# Binder edits against a ferredoxin subunit

The target is the non-heme iron oxygenase ferredoxin subunit from Acuticoccus.

Target sequence: MSGTEETTNWVVAASISDIDALEEGMALSVELGGTAIALCPFEGEVYAINDVCSHGAALLSEGYLDGCFIECPLHQGLFDVRDGSPQSAPVTAPVASYRVKVEDGKVLVALPS

Starting binder: MSLEEVARLHVERAVEFRTRKYVILDKRGELMSFRSRSLMEKAVKRRGLVFVYVIDEDLDPEEQVREILRRARAQ

Predicted complex (target, then binder):
Amino acid sequence: MSGTEETTNWVVAASISDIDALEEGMALSVELGGTAIALCPFEGEVYAINDVCSHGAALLSEGYLDGCFIECPLHQGLFDVRDGSPQSAPVTAPVASYRVKVEDGKVLVALPS
Amino acid sequence: MSLEEVARLHVERAVEFRTRKYVILDKRGELMSFRSRSLMEKAVKRRGLVFVYVIDEDLDPEEQVREILRRARAQ
């Protein structure tokens, strides 16, 4: 029903200052409408992926963010935070990625309808 | 994956890429690894800690896998 090109469910996820306060190698975990999301800074942008590793119940926000690659702490799989794609064994399935925009110092994430 | 397969993956990745890692066994029985003490401590708060093993990327990976498993089985 929702999800037409004219309707996008943008949700405020964090402030830019929350992102700027992150230690090197960390992502920010937020819960938006029951969905756990990892906010991942890279090269001045913020990316959003599902926080649950595709292999199990591990949280990607507990893993190390090395550039644009986040490492699952359970199975050592790497995901590209820009699109959720798997980058190394043992992972072969992507995690969901979400559109992000920054407005007025706030990070907004487009949630699926 | 079995406990042994997971332990081997953590150790072999750390040795291959010459990266120090903190391996934990949490109170749920999961072996996990972290590239920083801060990440490990954050996870331990949520998961509980049984033991921590610090991988030495310059030591024999098989000896380290065996030691991790020995500690896990001693619980």
């Amino acid at each position: 029903m929702s999800g037409t090109e004219e309707t996008t469910n943008w949700v405020v996820a964090a402030s830019i200052s929350d992102i700027d306060a992150l230690e090197e190698g960390m992502a920010l975990s937020v819960e938006l409408g029951g969905t756990a999301i990892a906010l991942c800074p890279f090269e001045g942008e913020v990316y959003a992926i599902n926080d649950v590793c595709s292999h199990g119940a591990a949280l990607l926000s507990e893993g190390y963010l090395d550039g644009c690659f986040i490492e699952c702490p359970l199975h050592q799989g790497l995901f590209d935070v820009r699109d959720g794609s798997p980058q190394s064994a043992p992972v072969t399935a992507p995690v969901a990625s979400y559109r992000v925009k920054v407005e007025d110092g706030k990070v907004l994430v487009a949630l699926p309808s | 994956m079995s406990l042994e397969e997971v332990a081997r993956l953590h150790v072999e990745r750390a040795v291959e890429f010459r990266t120090r890692k903190y391996v934990i066994l949490d109170k749920r029985g999961e072996l996990m690894s972290f590239r920083s003490r801060s990440l490990m401590e954050k996870a331990v708060k949520r998961r509980g800690l049984v033991f921590v093993y610090v991988i030495d990327e310059d030591l024999d990976p098989e000896e380290q896998v065996r030691e991790i498993l020995r500690r896990a089985r001693a619980q």

All structures and binding effects here are computed, and none has been tested experimentally.

## Around target L74 and Y64

Step 1. Binder V6 grazes target L74, M32 packs against target P73 and L74, and R47 forms a salt bridge with target E62. What does V6L + M32L + R47Y do?

Result: The edits are predicted to stabilize the complex greatly, making this the current lead. L6 now packs against L74, L32 keeps methionine's partners, and Y47 lies against E62 and hydrogen-bonds to it. Fuller nonpolar packing may help, though no edit is tested alone.

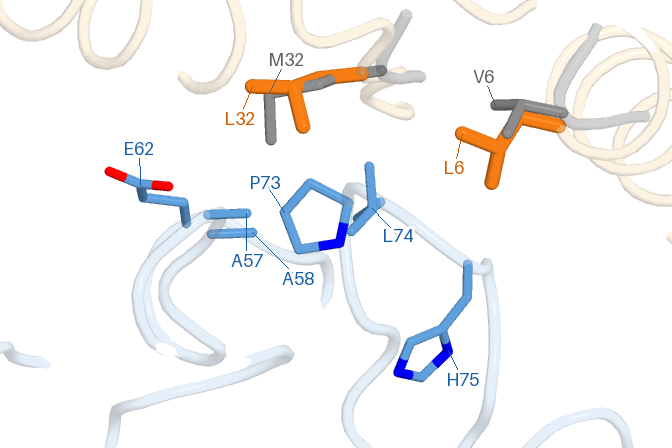
Binder edits M32L and V6L near target P73 and L74, with old side chains gray, new ones orange and target residues blue. These views use one predicted model apiece and draw its polar contacts as dashes; the text counts only contacts that most of the models share.

Step 2. Binder K21 bonds with target E71 and Q76, F34 touches target E62 and P73, and L39 rests on target M26, E62, G63 and Y64. How does K21R + F34Y + L39I fare?

Result: The predicted effect is strongly negative, and the current lead stays. R21 keeps lysine's bonds, but Y34 loses E62 and I39 loses G63. An added hydroxyl and an earlier branch may fit this surface poorly.

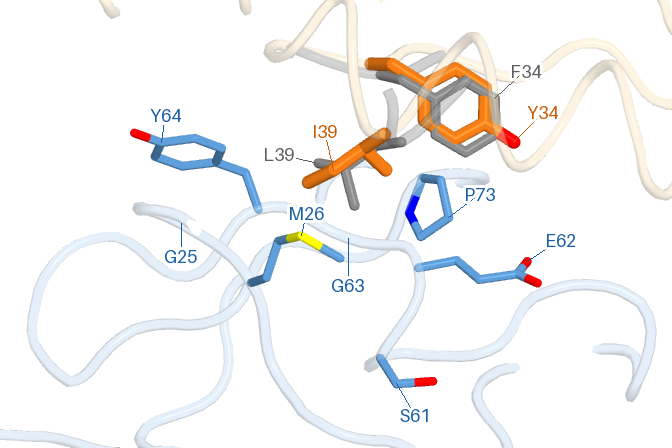
L39I and F34Y with target M26, E62, G63, Y64 and P73.

Step 3. Binder S36 has no stable target contact, and K42 only brushes target M26. What follows from S36L + K42R?

Result: The pair is predicted to stabilize the complex and joins the current lead. L36 packs on target Y64 and R42 on M26. The larger side chains probably cover nonpolar surface that the old ones left open.

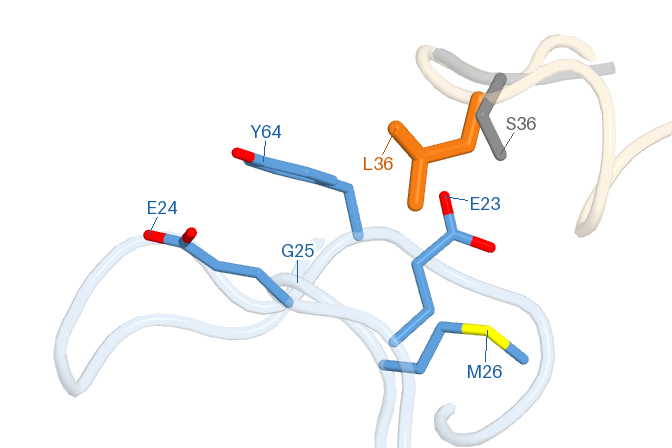
S36L near target G25, M26 and Y64.

Step 4. Binder F34 sits on target P73, L36 on target Y64, and Y47 hydrogen-bonds to target E62. What about F34T + L36A + Y47Q?

Result: A large destabilization is predicted, so the edits are dropped. T34 hydrogen-bonds to the E62 backbone, but A36 hardly reaches Y64 and Q47 has no lasting partner. The new bond apparently cannot repay the lost packing.

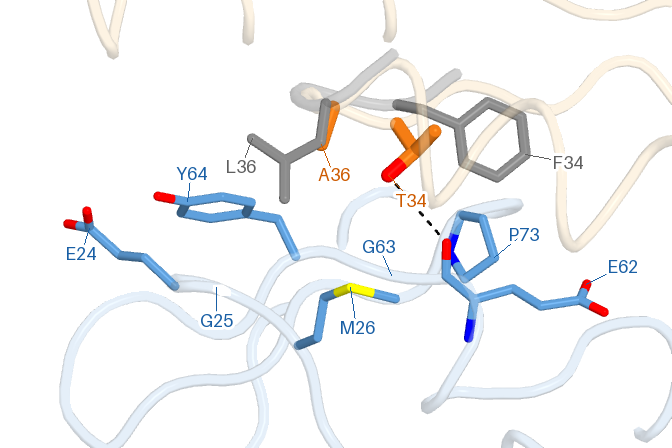
F34T and L36A with target E62, Y64 and P73.

## The surfaces near target P73, M26 and E62

Step 5. Binder M1 touches target P90 and R42 touches target M26. Binder S33 pairs its backbone with target P73 and hydrogen-bonds to target Q76. What does M1Q + S33W + R42F bring?

Result: The predicted effect is sharply negative, and the current lead is kept. The model finds no reliable binding arrangement, so contacts cannot explain the result. Tryptophan may be too bulky beside the paired backbones.

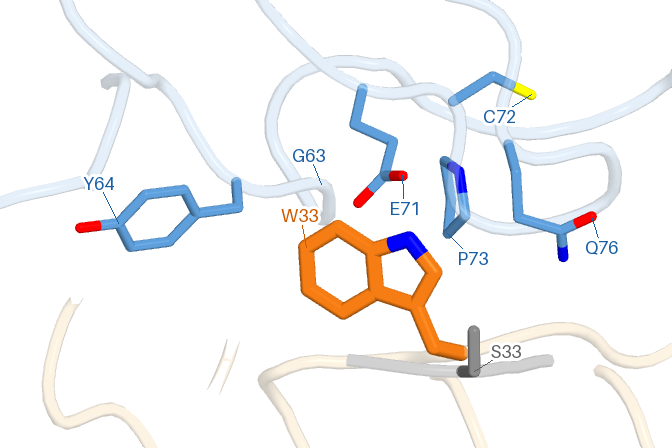
S33W near target E71, P73 and Q76.

Step 6. Binder F34 contacts target P73, S38 hydrogen-bonds to target E23, and R42 contacts target M26. How does F34L + S38T + R42K compare?

Result: The set is predicted to destabilize the complex severely and is discarded. Although each edit is chemically conservative, the binder's placement becomes uncertain and the cause stays unclear.

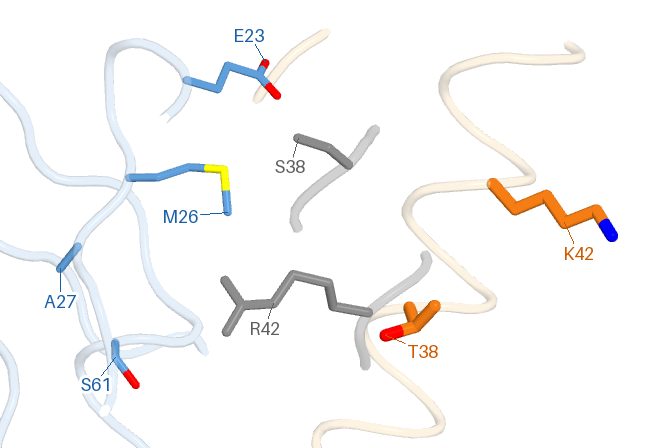
R42K and S38T near target E23, M26, A27 and S61, with the variant laid onto the earlier design's pose.

Step 7. Binder H10 touches target L74 and hydrogen-bonds to target Q76, while L31 skims target P73 and L74. Binder R46 and Y47 both bond with target E62. What happens with H10V + L31R + R46H + Y47F?

Result: The current lead stands, as the predicted effect is strongly negative. No dependable pose emerges. Removing the groups that bond with E62 and Q76 is one possible cause.

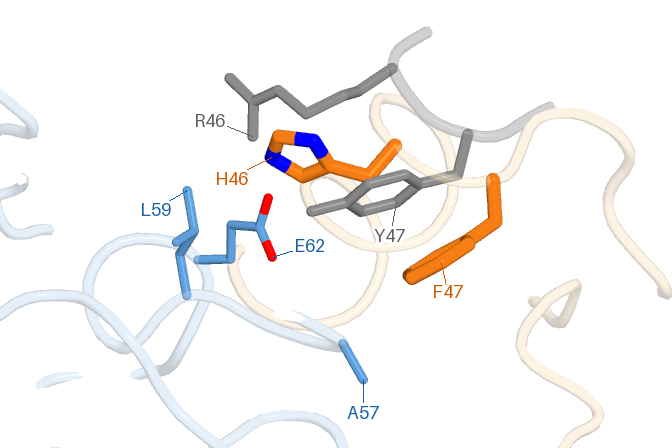
Y47F and R46H near target L59 and E62, with the variant overlaid on the earlier design's pose.

## Around target E71 and Q76

Step 8. Binder E30 lightly touches target A57 and L74, and S33 bonds with the target's P73 backbone and Q76. What does E30D + S33Y do?

Result: These edits are predicted to destabilize the complex greatly and are not kept. D30 makes the same light contacts. Y33 preserves the backbone pairing but only packs against Q76, and binder K21 loses its bonds to target E71 and Q76. The ring probably crowds this polar cluster.

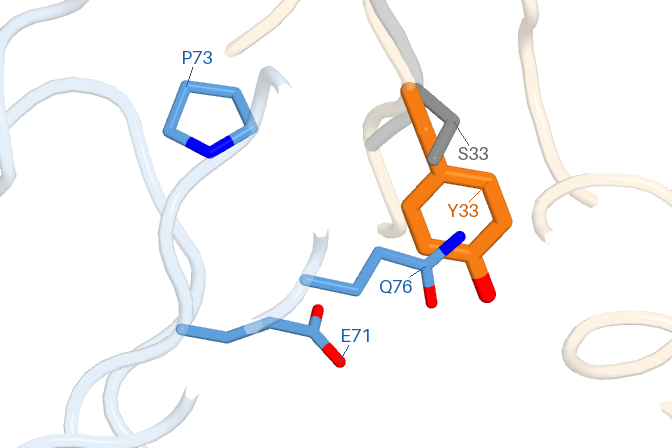
S33Y with target E71, P73 and Q76.

Step 9. Binder K21 bonds with target E71 and Q76, and Y47 with target E62. Binder V54 and E57 have no regular target contact. How does K21R + Y47L + V54P + E57V fare?

Result: The predicted effect is positive, and this becomes the current lead. R21 keeps the E71 salt bridge and packs on Q76, L47 just grazes E62, and P54 and V57 remain off the interface. Binder R42 gains hydrogen bonds to the backbone of target A27 and S61, while binder R35 loses its salt bridge to target D66. These mixed changes do not clearly explain the gain. K21R also appears in step 2, so sharing in a setback need not make an edit harmful.

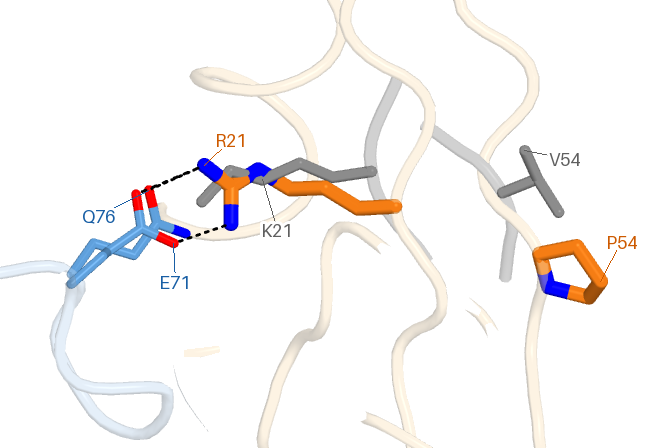
K21R and V54P, shown with target E71 and Q76.

Step 10. Binder S33 bonds with target P73 and Q76, R35 packs on target Y64, and L36 on target G25 and Y64. Binder S38 hydrogen-bonds to target E23 and touches target M26. What comes of S33I + R35K + L36A + S38A?

Result: Destabilization is predicted, leaving the current lead in place. I33 keeps the backbone pairing and K35 still meets Y64, but the hydrogen bonds to Q76 and E23 disappear and A36 loses contact. Both the serine hydroxyls and leucine's reach may matter.

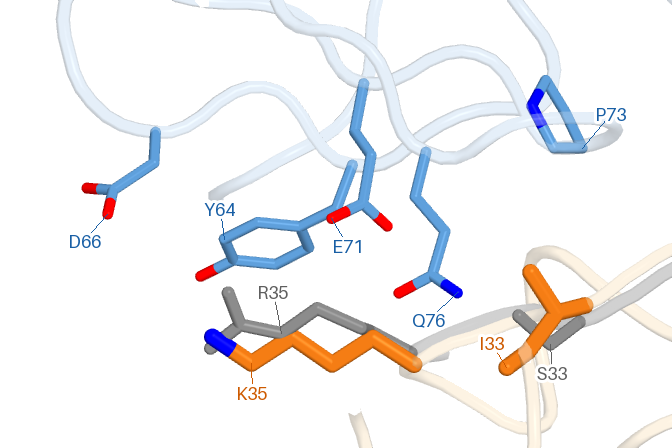
S33I and R35K with target Y64, E71, P73 and Q76.

## From target E23 across to Q76

Step 11. Binder L31 brushes target L74, S33 bonds with target P73 and Q76, and S38 with target E23. Binder R46 packs on target L59 and forms a salt bridge with target E62. What about L31M + S33F + S38H + R46H?

Result: The predicted effect is heavily negative, and the set is dropped. M31 changes little, and H38 gains a hydrogen bond to the target's E24 backbone. However, H46 scarcely reaches E62, F33 cannot hydrogen-bond to Q76 through its ring, and binder R21 loses target E71. As in step 8, a ring at position 33 seems to disturb nearby polar bonds.

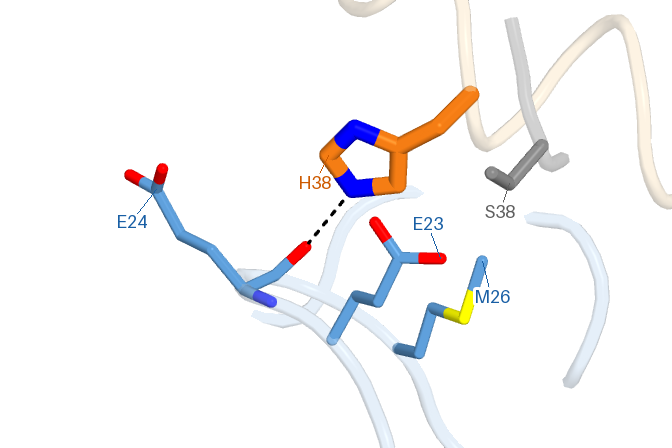
S38H with target E23, E24 and M26.

Step 12. Binder R13 lies against target Q76, F34 against target E62 and P73, and L47 barely meets E62. What does R13K + F34T + L47V change?

Result: The variant is predicted to destabilize the complex greatly and is set aside. Its docking is unresolved. Losing the F34 ring is a plausible cause, as in step 4, but remains unproven.

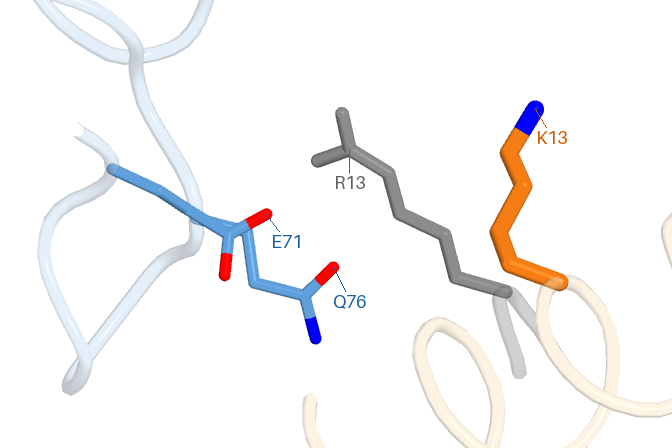
R13K near target E71 and Q76, with the variant placed on the earlier design's pose.

Step 13. Binder R13 touches target Q76, R35 touches target Y64, and R46 contacts target L59 and E62. How does R13M + R35M + R46N compare?

Result: Again the predicted effect is strongly negative, with no trustworthy pose, and the current lead holds. Removing these positive charges may reduce attraction to the acidic target.

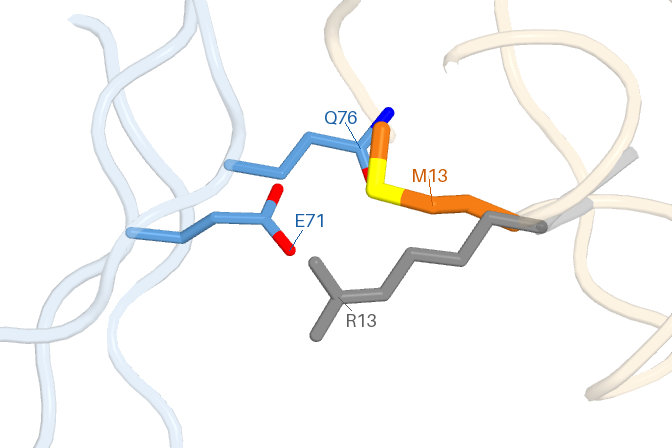
R13M near target E71 and Q76, with the variant superimposed on the earlier design's pose.

## The nonpolar contacts at target L74 and Y64

Step 14. Binder L6 packs on target L74, L32 on target P73 and L74, and L39 on target M26, E62, G63 and Y64. What follows from L6M + L32K + L39M?

Result: A large destabilization is predicted, and the leucines stay. M6 keeps L74, K32 adds target A58, and M39 trades E62 for target G25. Contacts largely persist, but lysine may pay a price for placing charge against a nonpolar patch.

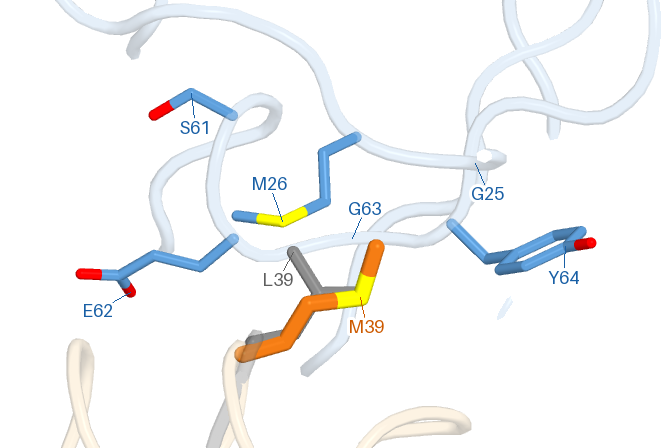
L39M with target G25, M26, E62, G63 and Y64.

Step 15. Binder H10 touches target L74 and hydrogen-bonds to target Q76, and R28 bonds to the target's A57 backbone. Binder E30 skims L74, and L36 rests on target G25 and Y64. What does H10W + R28M + E30R + L36I do?

Result: The predicted effect is negative, so the current lead remains. W10 packs on target E71, H75 and Q76, R30 packs on L74, and I36 keeps leucine's partners. The hydrogen bonds to Q76 and A57 from these positions vanish, and binder L6 leaves L74. Those losses likely outweigh the added packing.

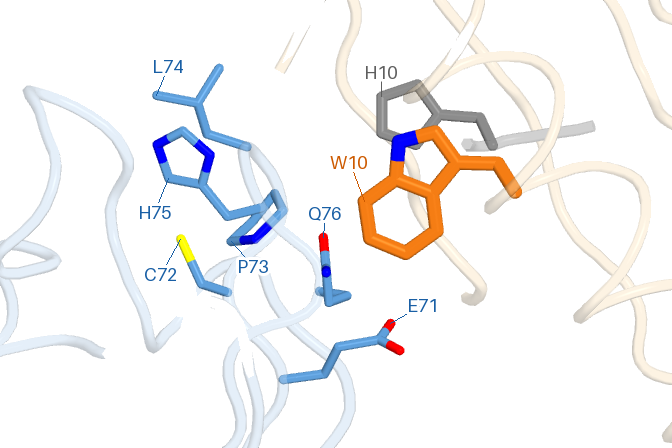
H10W with target E71, L74, H75 and Q76.

Step 16. Binder L6 touches target L74, L32 touches target P73 and L74, F34 touches target E62 and P73, and A43 also meets E62. How does L6Y + L32F + F34D + A43Q fare?

Result: The edits are predicted to destabilize the complex severely and are not adopted. The model cannot place the binder with confidence. Aspartate near E62 could be repelled, and the larger side chains could clash.

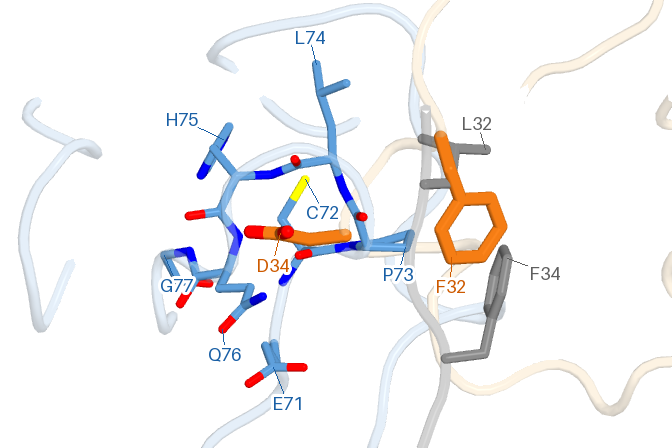
L6Y's companion edits L32F and F34D near target P73, L74 and Q76, with the variant laid onto the earlier design's pose.

## What this target wants

The best design is the lead from step 9, carrying V6L + K21R + M32L + S36L + K42R + R47L + V54P + E57V. Its complex is confidently modeled and predicted to be much more stable than the starting one.

Final binder: MSLEELARLHVERAVEFRTRRYVILDKRGELLSFRLRSLMERAVKRLGLVFVYPIDVDLDPEEQVREILRRARAQ

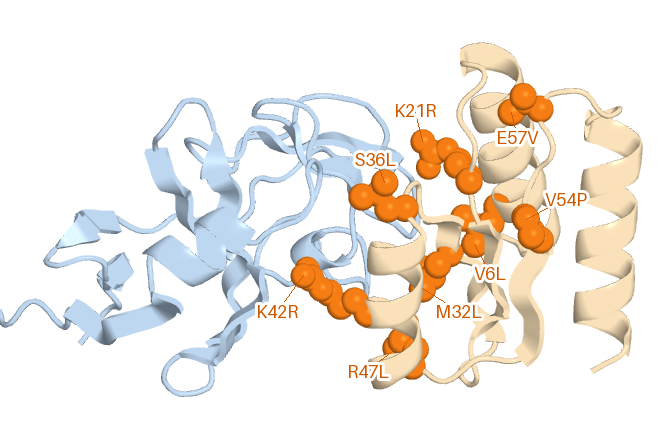
The whole final complex, with the target pale blue, the binder pale orange and side chains that differ from the start as orange spheres.

Because edits come in groups, preferences at single positions are inferences. The predictions favor nonpolar packing by binder L6, L32 and F34 over target P73 and L74, and by binder L36 and L39 around target Y64. At binder position 33 they favor a small serine, which pairs its backbone with target P73 and hydrogen-bonds to target Q76.

Around this core, they favor long, positive side chains: binder R21 for target E71, R46 for target E62, and R42 for the backbone of target A27 and S61. Binder H10 and R13 meet target Q76, R28 bonds to the target's A57 backbone, and S38 bonds to target E23. Position 47 appears not to need a bond to E62.

The predictions argue against bulk at binder position 33, charge at 32, alanine at 36, and replacing F34, L39 or R46. Even conservative swaps deserve caution, and a new contact may not make up for the packing or bond it displaces.